# Shaping a minibinder for an Aeromonas ParE-like toxin domain

The target is a ParE-like toxin domain-containing protein from Aeromonas.

Target sequence, possibly one domain of the protein: MRGLMDNTTKGNAMDGFRCIGRIPAAIQEKAASLLTSQRPRRLTHCRADVIDVGLRYRLFRPLKSREFQLMTHERYNTAVSRNRR

Starting minibinder: PAAAEGRRRLSRGEKEARLARLEAVLEEAVRRGKMSEREKEAWLRFLRYKLISVKLTKAQDDKVVRQAIEEVRLLMQ

The predicted pose of the binder on its target:
């Protein structure tokens, strides 16, 4: 069983997300909502969790990290490349 | 079947027409001071990749177009 904590973001309630670079406020609000309402997908090659925030933004959390990072899709591609194993 | 149109692939010309529409939306955002020229160019690079380089069906391309317009309009609020 997957041991779901998806009924709250509180599995580690001290952590939310951190913005990497300038992110429009409306996108931050959408990210906050998605973080509480969506199950992240696991990246096979990167060992990280991801939530899509519209087309051009991503919430990205390497499994080693406690918090999601909100960033543009372009920065996300760089982060994924750096976090490969 | 009624959804067969959505499964076809757009021609390059049809994709370019959609990019032109999206560029007009982005240009309006810049004109209104809600987006920089640099941000507009980043959007266009991303959209060209999604619509031209990724081989999607018509339904998938039109979803990208709708989502892009929605997201840009959200930024203009």

Nothing here is measured in a lab: the structures are computed, and each effect is judged from the predicted interface.

## The helix faces around target L55

The first design combines F46->Q in binder helix 3 with E71->R in helix 4, and is predicted to be strongly deleterious. In the starting binder, F46 lies against target L55, R56 and H73, while E71 touches target G54 and hydrogen-bonds to the L55 backbone. Removing an aromatic surface and reversing a charge leaves no reliable pose, so the start remains the incumbent.

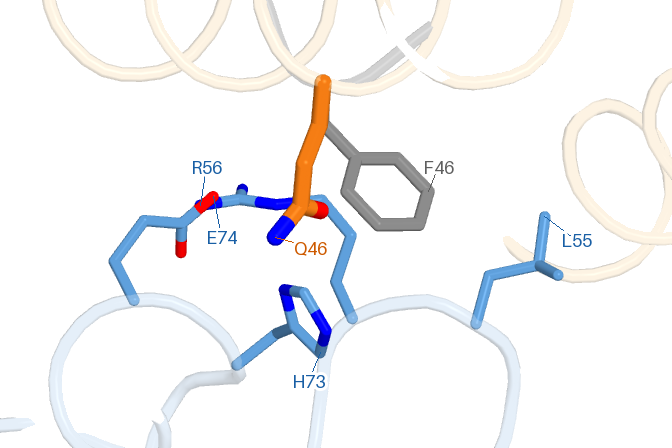
F46->Q overlaid on the earlier pose near target L55, R56, H73 and E74, with the old side chain gray, the new one orange and target residues blue. Throughout, dashed lines are the polar contacts of just the one model drawn; a bond that most other predictions lack is treated as absent in the text.

V64->S with E71->Q, both in helix 4, is predicted to be severely damaging. Binder V64 only grazes target L55. Glutamine keeps the shape of glutamate but lacks its charge, which may weaken the backbone hydrogen bond. No dependable pose emerges to check this.

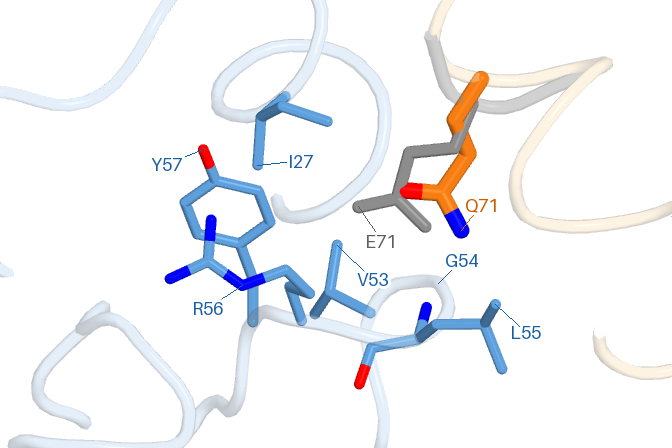
E71->Q overlaid on the earlier pose, with target I27 and V53 through Y57.

A42->D in helix 3 and D61->F in helix 4 are together predicted to be beneficial, giving a new incumbent. Position 42 still only brushes target R56, and 61 makes no lasting contact. Elsewhere, binder E39 gains a salt bridge to target R22, V64 replaces Q67 against target L55, and binder K50 approaches the like-charged target R58. An acid near R56 seems suitable, but the contacts do not clearly explain the gain.

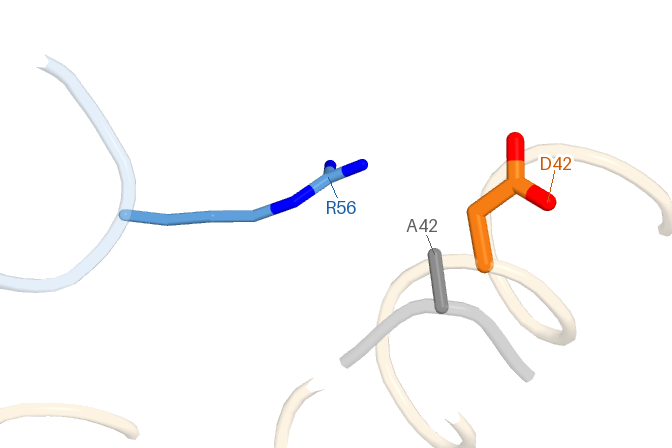
A42->D beside target R56.

Heavy damage is predicted for F46->N with A68->Y. The small, polar asparagine gives up the ring that covers target L55, R56, H73 and E74. Tyrosine may crowd helix 4 where alanine just reaches L55. The complex cannot be modelled with confidence.

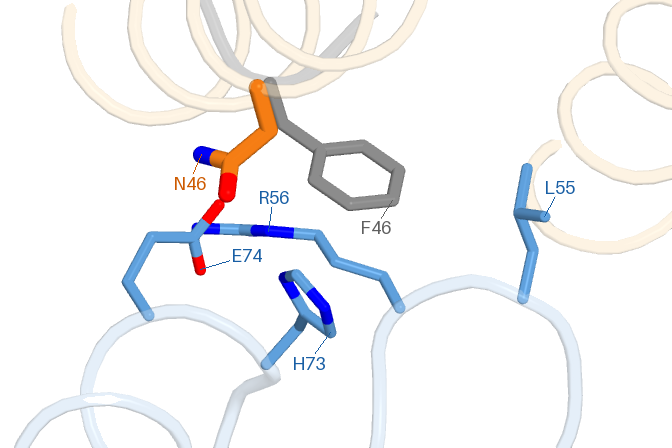
F46->N overlaid on the earlier pose, with target L55, R56, H73 and E74.

## Helix 4 between target A26 and L55

D42->L with L74->Y is predicted to be strongly deleterious. Binder L42 still skims target R56, and Y74 in helix 4 meets target A26 as leucine does. Binder Q67 regains target L55, but V64 loses it, E71 leaves target Y57, and the E39 bridge to target R22 breaks. The bulkier ring or the missing acid may disturb the fit.

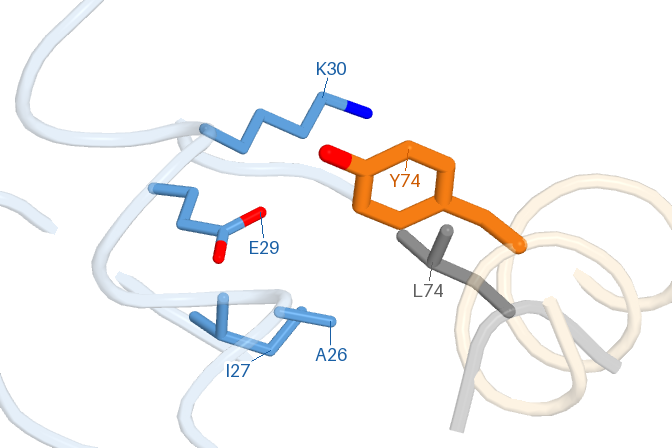
L74->Y among target A26, I27, E29 and K30.

The pairing of E71->T and L74->I is predicted to be very damaging. Binder T71 keeps target G54 and the hydrogen bond to L55, but loses the backbone bond to R56 and the packing against L55 and Y57. Binder I74 touches target K30 as well as A26. The binder shifts, shedding its E39 bridge and V64 contact. Threonine may be too short to do the work of glutamate.

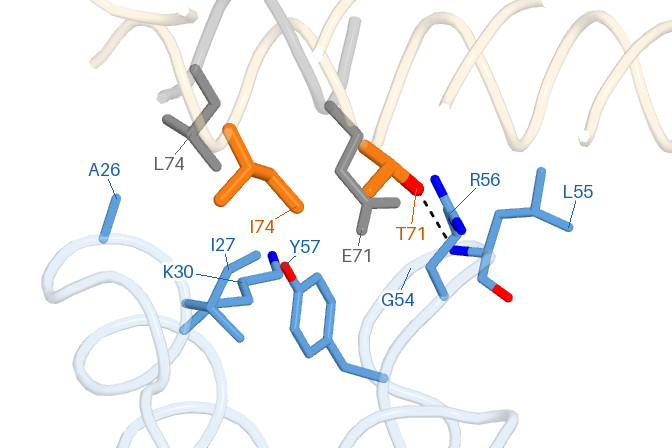
E71->T and L74->I with target A26, I27, K30 and G54 through Y57.

E39->M in helix 3, combined with E71->M, is predicted to be highly deleterious, and no credible pose results. Methionine offers length, but it cannot form a salt bridge to target R22 and is a poor hydrogen-bond partner for the target backbone.

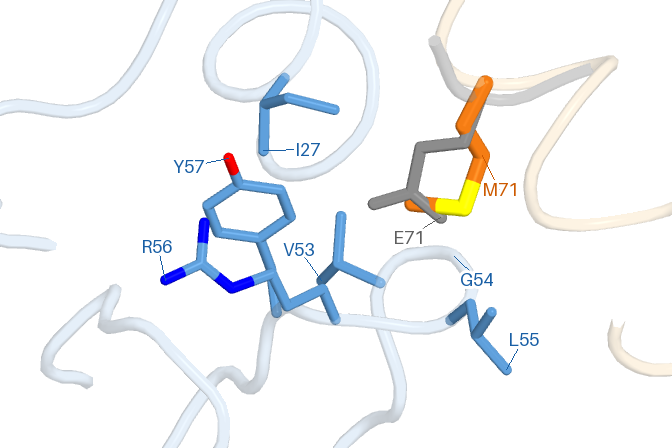
E71->M overlaid on the earlier pose, with target I27 and V53 through Y57.

For V64->K with E71->P, the predicted effect is severely damaging. Lysine puts a charge where valine rests on the hydrophobic target L55. Proline removes the carboxylate and may kink helix 4. The binder's placement becomes uncertain.

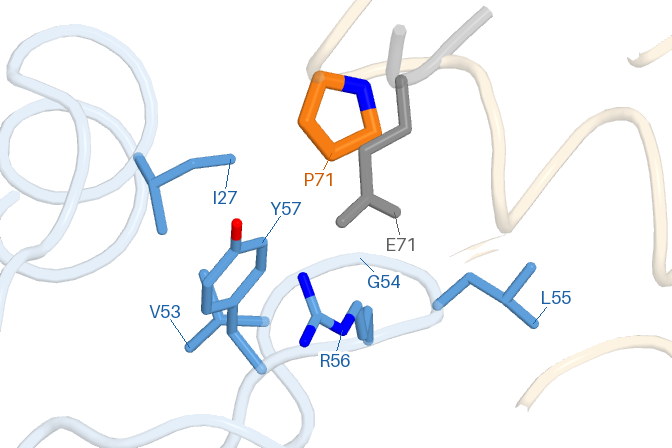
E71->P overlaid on the earlier pose, with target I27 and V53 through Y57.

V64->I with A68->V is predicted to be strongly deleterious. Both substitutions add a little hydrophobic bulk beside target L55, yet no trustworthy pose remains. Space here may be tight, or the branched valine may suit the helix less well than alanine.

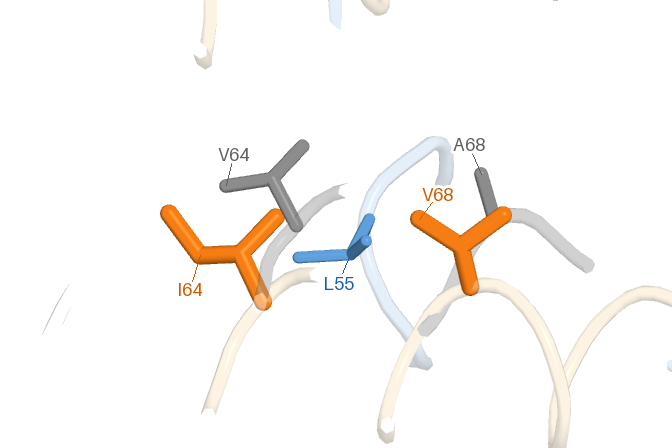
V64->I and A68->V beside target L55.

## The flanks near target R56, Y57 and K30

E39->R with L75->E is predicted to be advantageous, and this design becomes the incumbent. In helix 4, position 75 trades hydrophobic contact with target P24 and I27 for packing and a hydrogen bond with target Y57. Binder R39 gives up the R22 bridge and sits near target R56, a potentially repulsive pairing.

Other contacts may outweigh that cost. Binder D42 now forms a salt bridge with target R56, binder E70 forms one with target K30, Q67 returns to target L55, and K50 no longer lies close to target R58. Neither substitution can be credited alone.

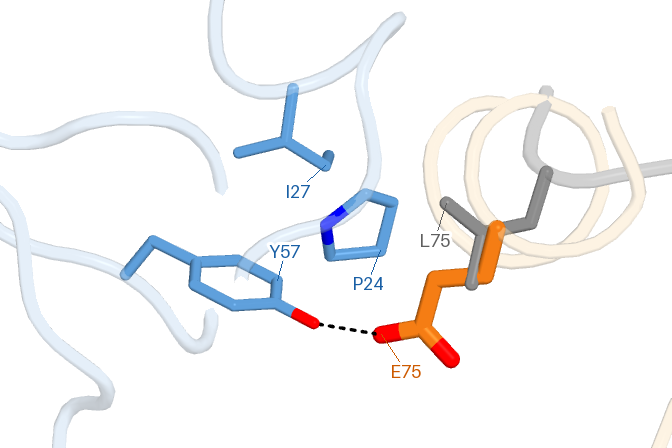
L75->E among target P24, I27 and Y57.

E71->Q with E75->S is predicted to be heavily damaging. It neutralizes the acid that bonds to the backbone of target L55 and R56, and shortens the side chain that reaches target Y57. Both replacements can form hydrogen bonds, but the model finds no convincing pose, suggesting that polarity alone is insufficient.

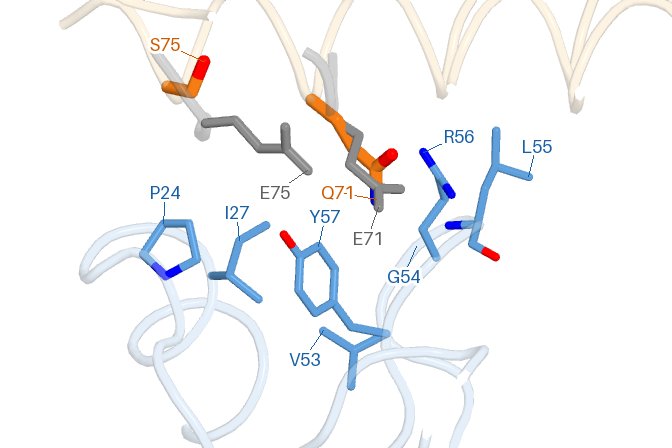
E71->Q and E75->S overlaid on the earlier pose, with target P24, I27 and V53 through Y57.

A beneficial effect is predicted for K63->R with Q67->E in helix 4, and both are carried forward. Position 63 has no persistent target contact before or after, E67 rests on target L55 as glutamine does, and binder E71 loses its packing against target R56. Added negative charge may complement this basic target, though the contacts leave the gain unexplained.

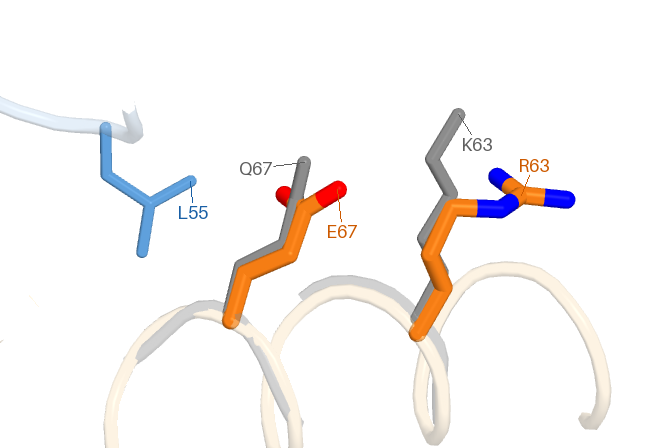
Q67->E and K63->R with target L55.

R39->M with Q77->M is predicted to be strongly deleterious. Methionine at 39 should relieve repulsion from target R56, while at the binder's C-terminus it replaces a glutamine lying against target A26. The pose becomes unreliable, for reasons the old contacts do not reveal.

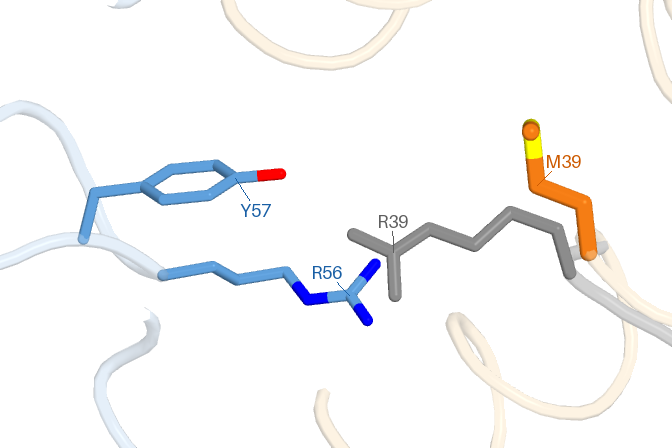
R39->M near target R56 and Y57.

Next come E70->D and E75->P, predicted to be very damaging. Aspartate keeps the charge but may fall short of target K30. Proline cannot supply the side-chain hydrogen bond to target Y57 and may distort the end of helix 4. No pose is well supported.

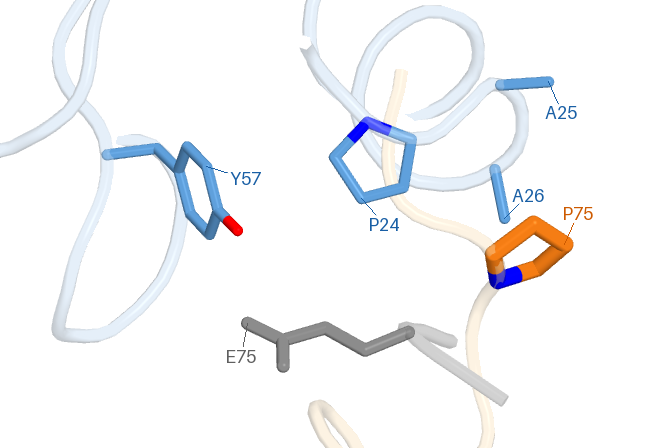
E75->P overlaid on the earlier pose, with target P24, A25, A26 and Y57.

## The target loop from G54 to R56

E67->Y with E71->L is predicted to be severely deleterious. Although target L55 might seem to invite hydrophobic partners, leucine's side chain cannot hydrogen-bond to the loop backbone, and tyrosine adds bulk where an acid sits. The model cannot place the binder reliably.

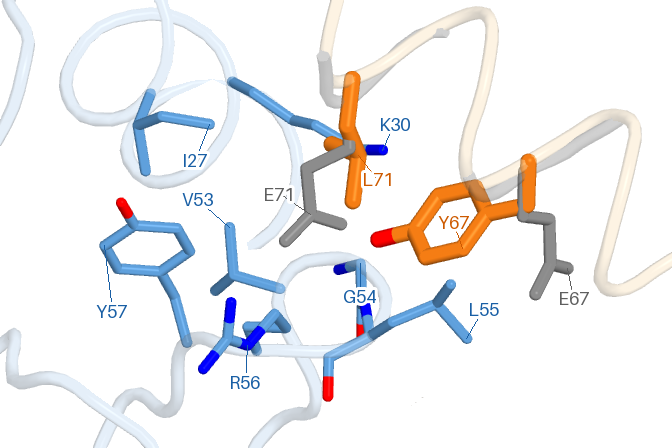
E71->L and E67->Y overlaid on the earlier pose, with target I27, K30 and V53 through Y57.

The prediction for E71->R with L74->Q is strongly damaging, with no dependable pose. Arginine brings a hydrogen-bond donor to a site that appears to need an acceptor. Glutamine puts a polar group where leucine covers target A26 and I27.

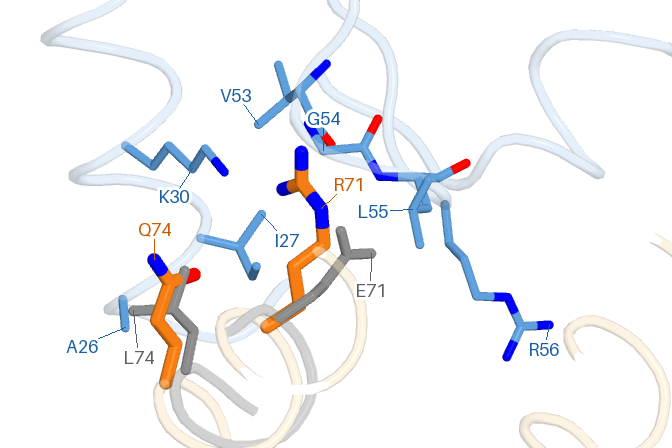
E71->R and L74->Q overlaid on the earlier pose, with target A26, I27, K30 and V53 through R56.

R39->Q with E71->F is predicted to be highly deleterious. Glutamine removes the like charge near target R56, but phenylalanine forfeits the backbone hydrogen bonds and may be too large for the site. The complex is again poorly defined.

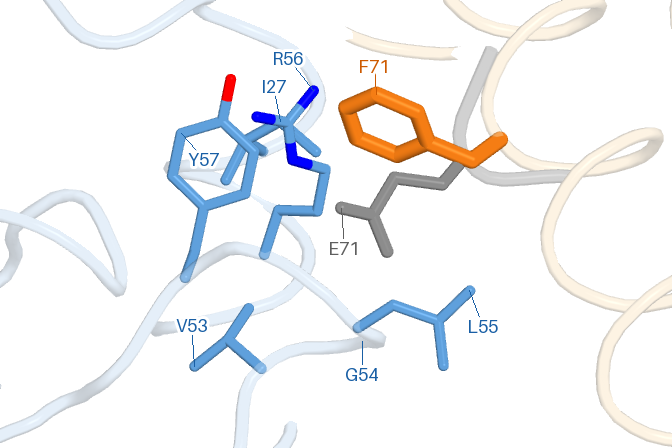
E71->F overlaid on the earlier pose, with target I27 and V53 through Y57.

## The whole interface

The best design carries E39->R, A42->D, D61->F, K63->R, Q67->E and L75->E. It is predicted to be far better than the start, with a confidently modelled interface.

Final sequence: PAAAEGRRRLSRGEKEARLARLEAVLEEAVRRGKMSERRKEDWLRFLRYKLISVKLTKAQFDRVVREAIEEVRLEMQ

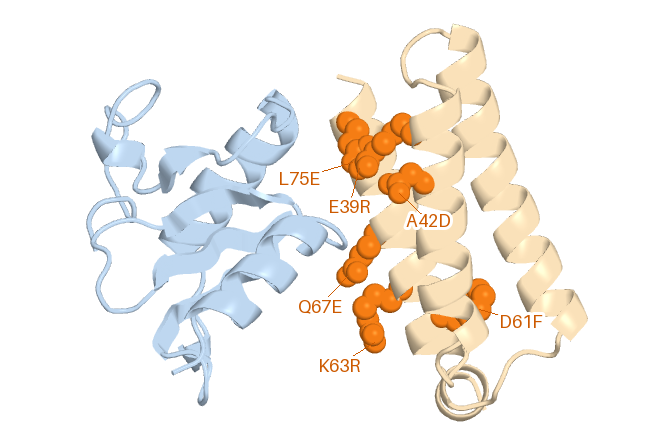
The final complex, with the target pale blue, the binder pale orange and side chains that differ from the start as orange spheres.

The predictions favor a glutamate at binder position 71, lying against target G54, L55 and Y57 and hydrogen-bonding to the backbone of L55 and R56. Every design that replaces it fares far worse, although each also carries a second substitution.

Around this anchor, they favor aromatic binder residues, W43 against target R56 and F46 against L55 and R56, with leucine at 74 covering target A26 and I27. Acids line the edges: binder D42 pairs with target R56, E70 with K30 and E75 with Y57, while E67 rests on L55. Binder Q77 adds contact with target A26. R39, F61 and R63 arrive in beneficial pairs, but their own contributions are unknown.

With the same caution about paired substitutions, the predictions argue against small polar residues at 46, extra bulk at 68, replacing V64 or L74, and proline in helix 4.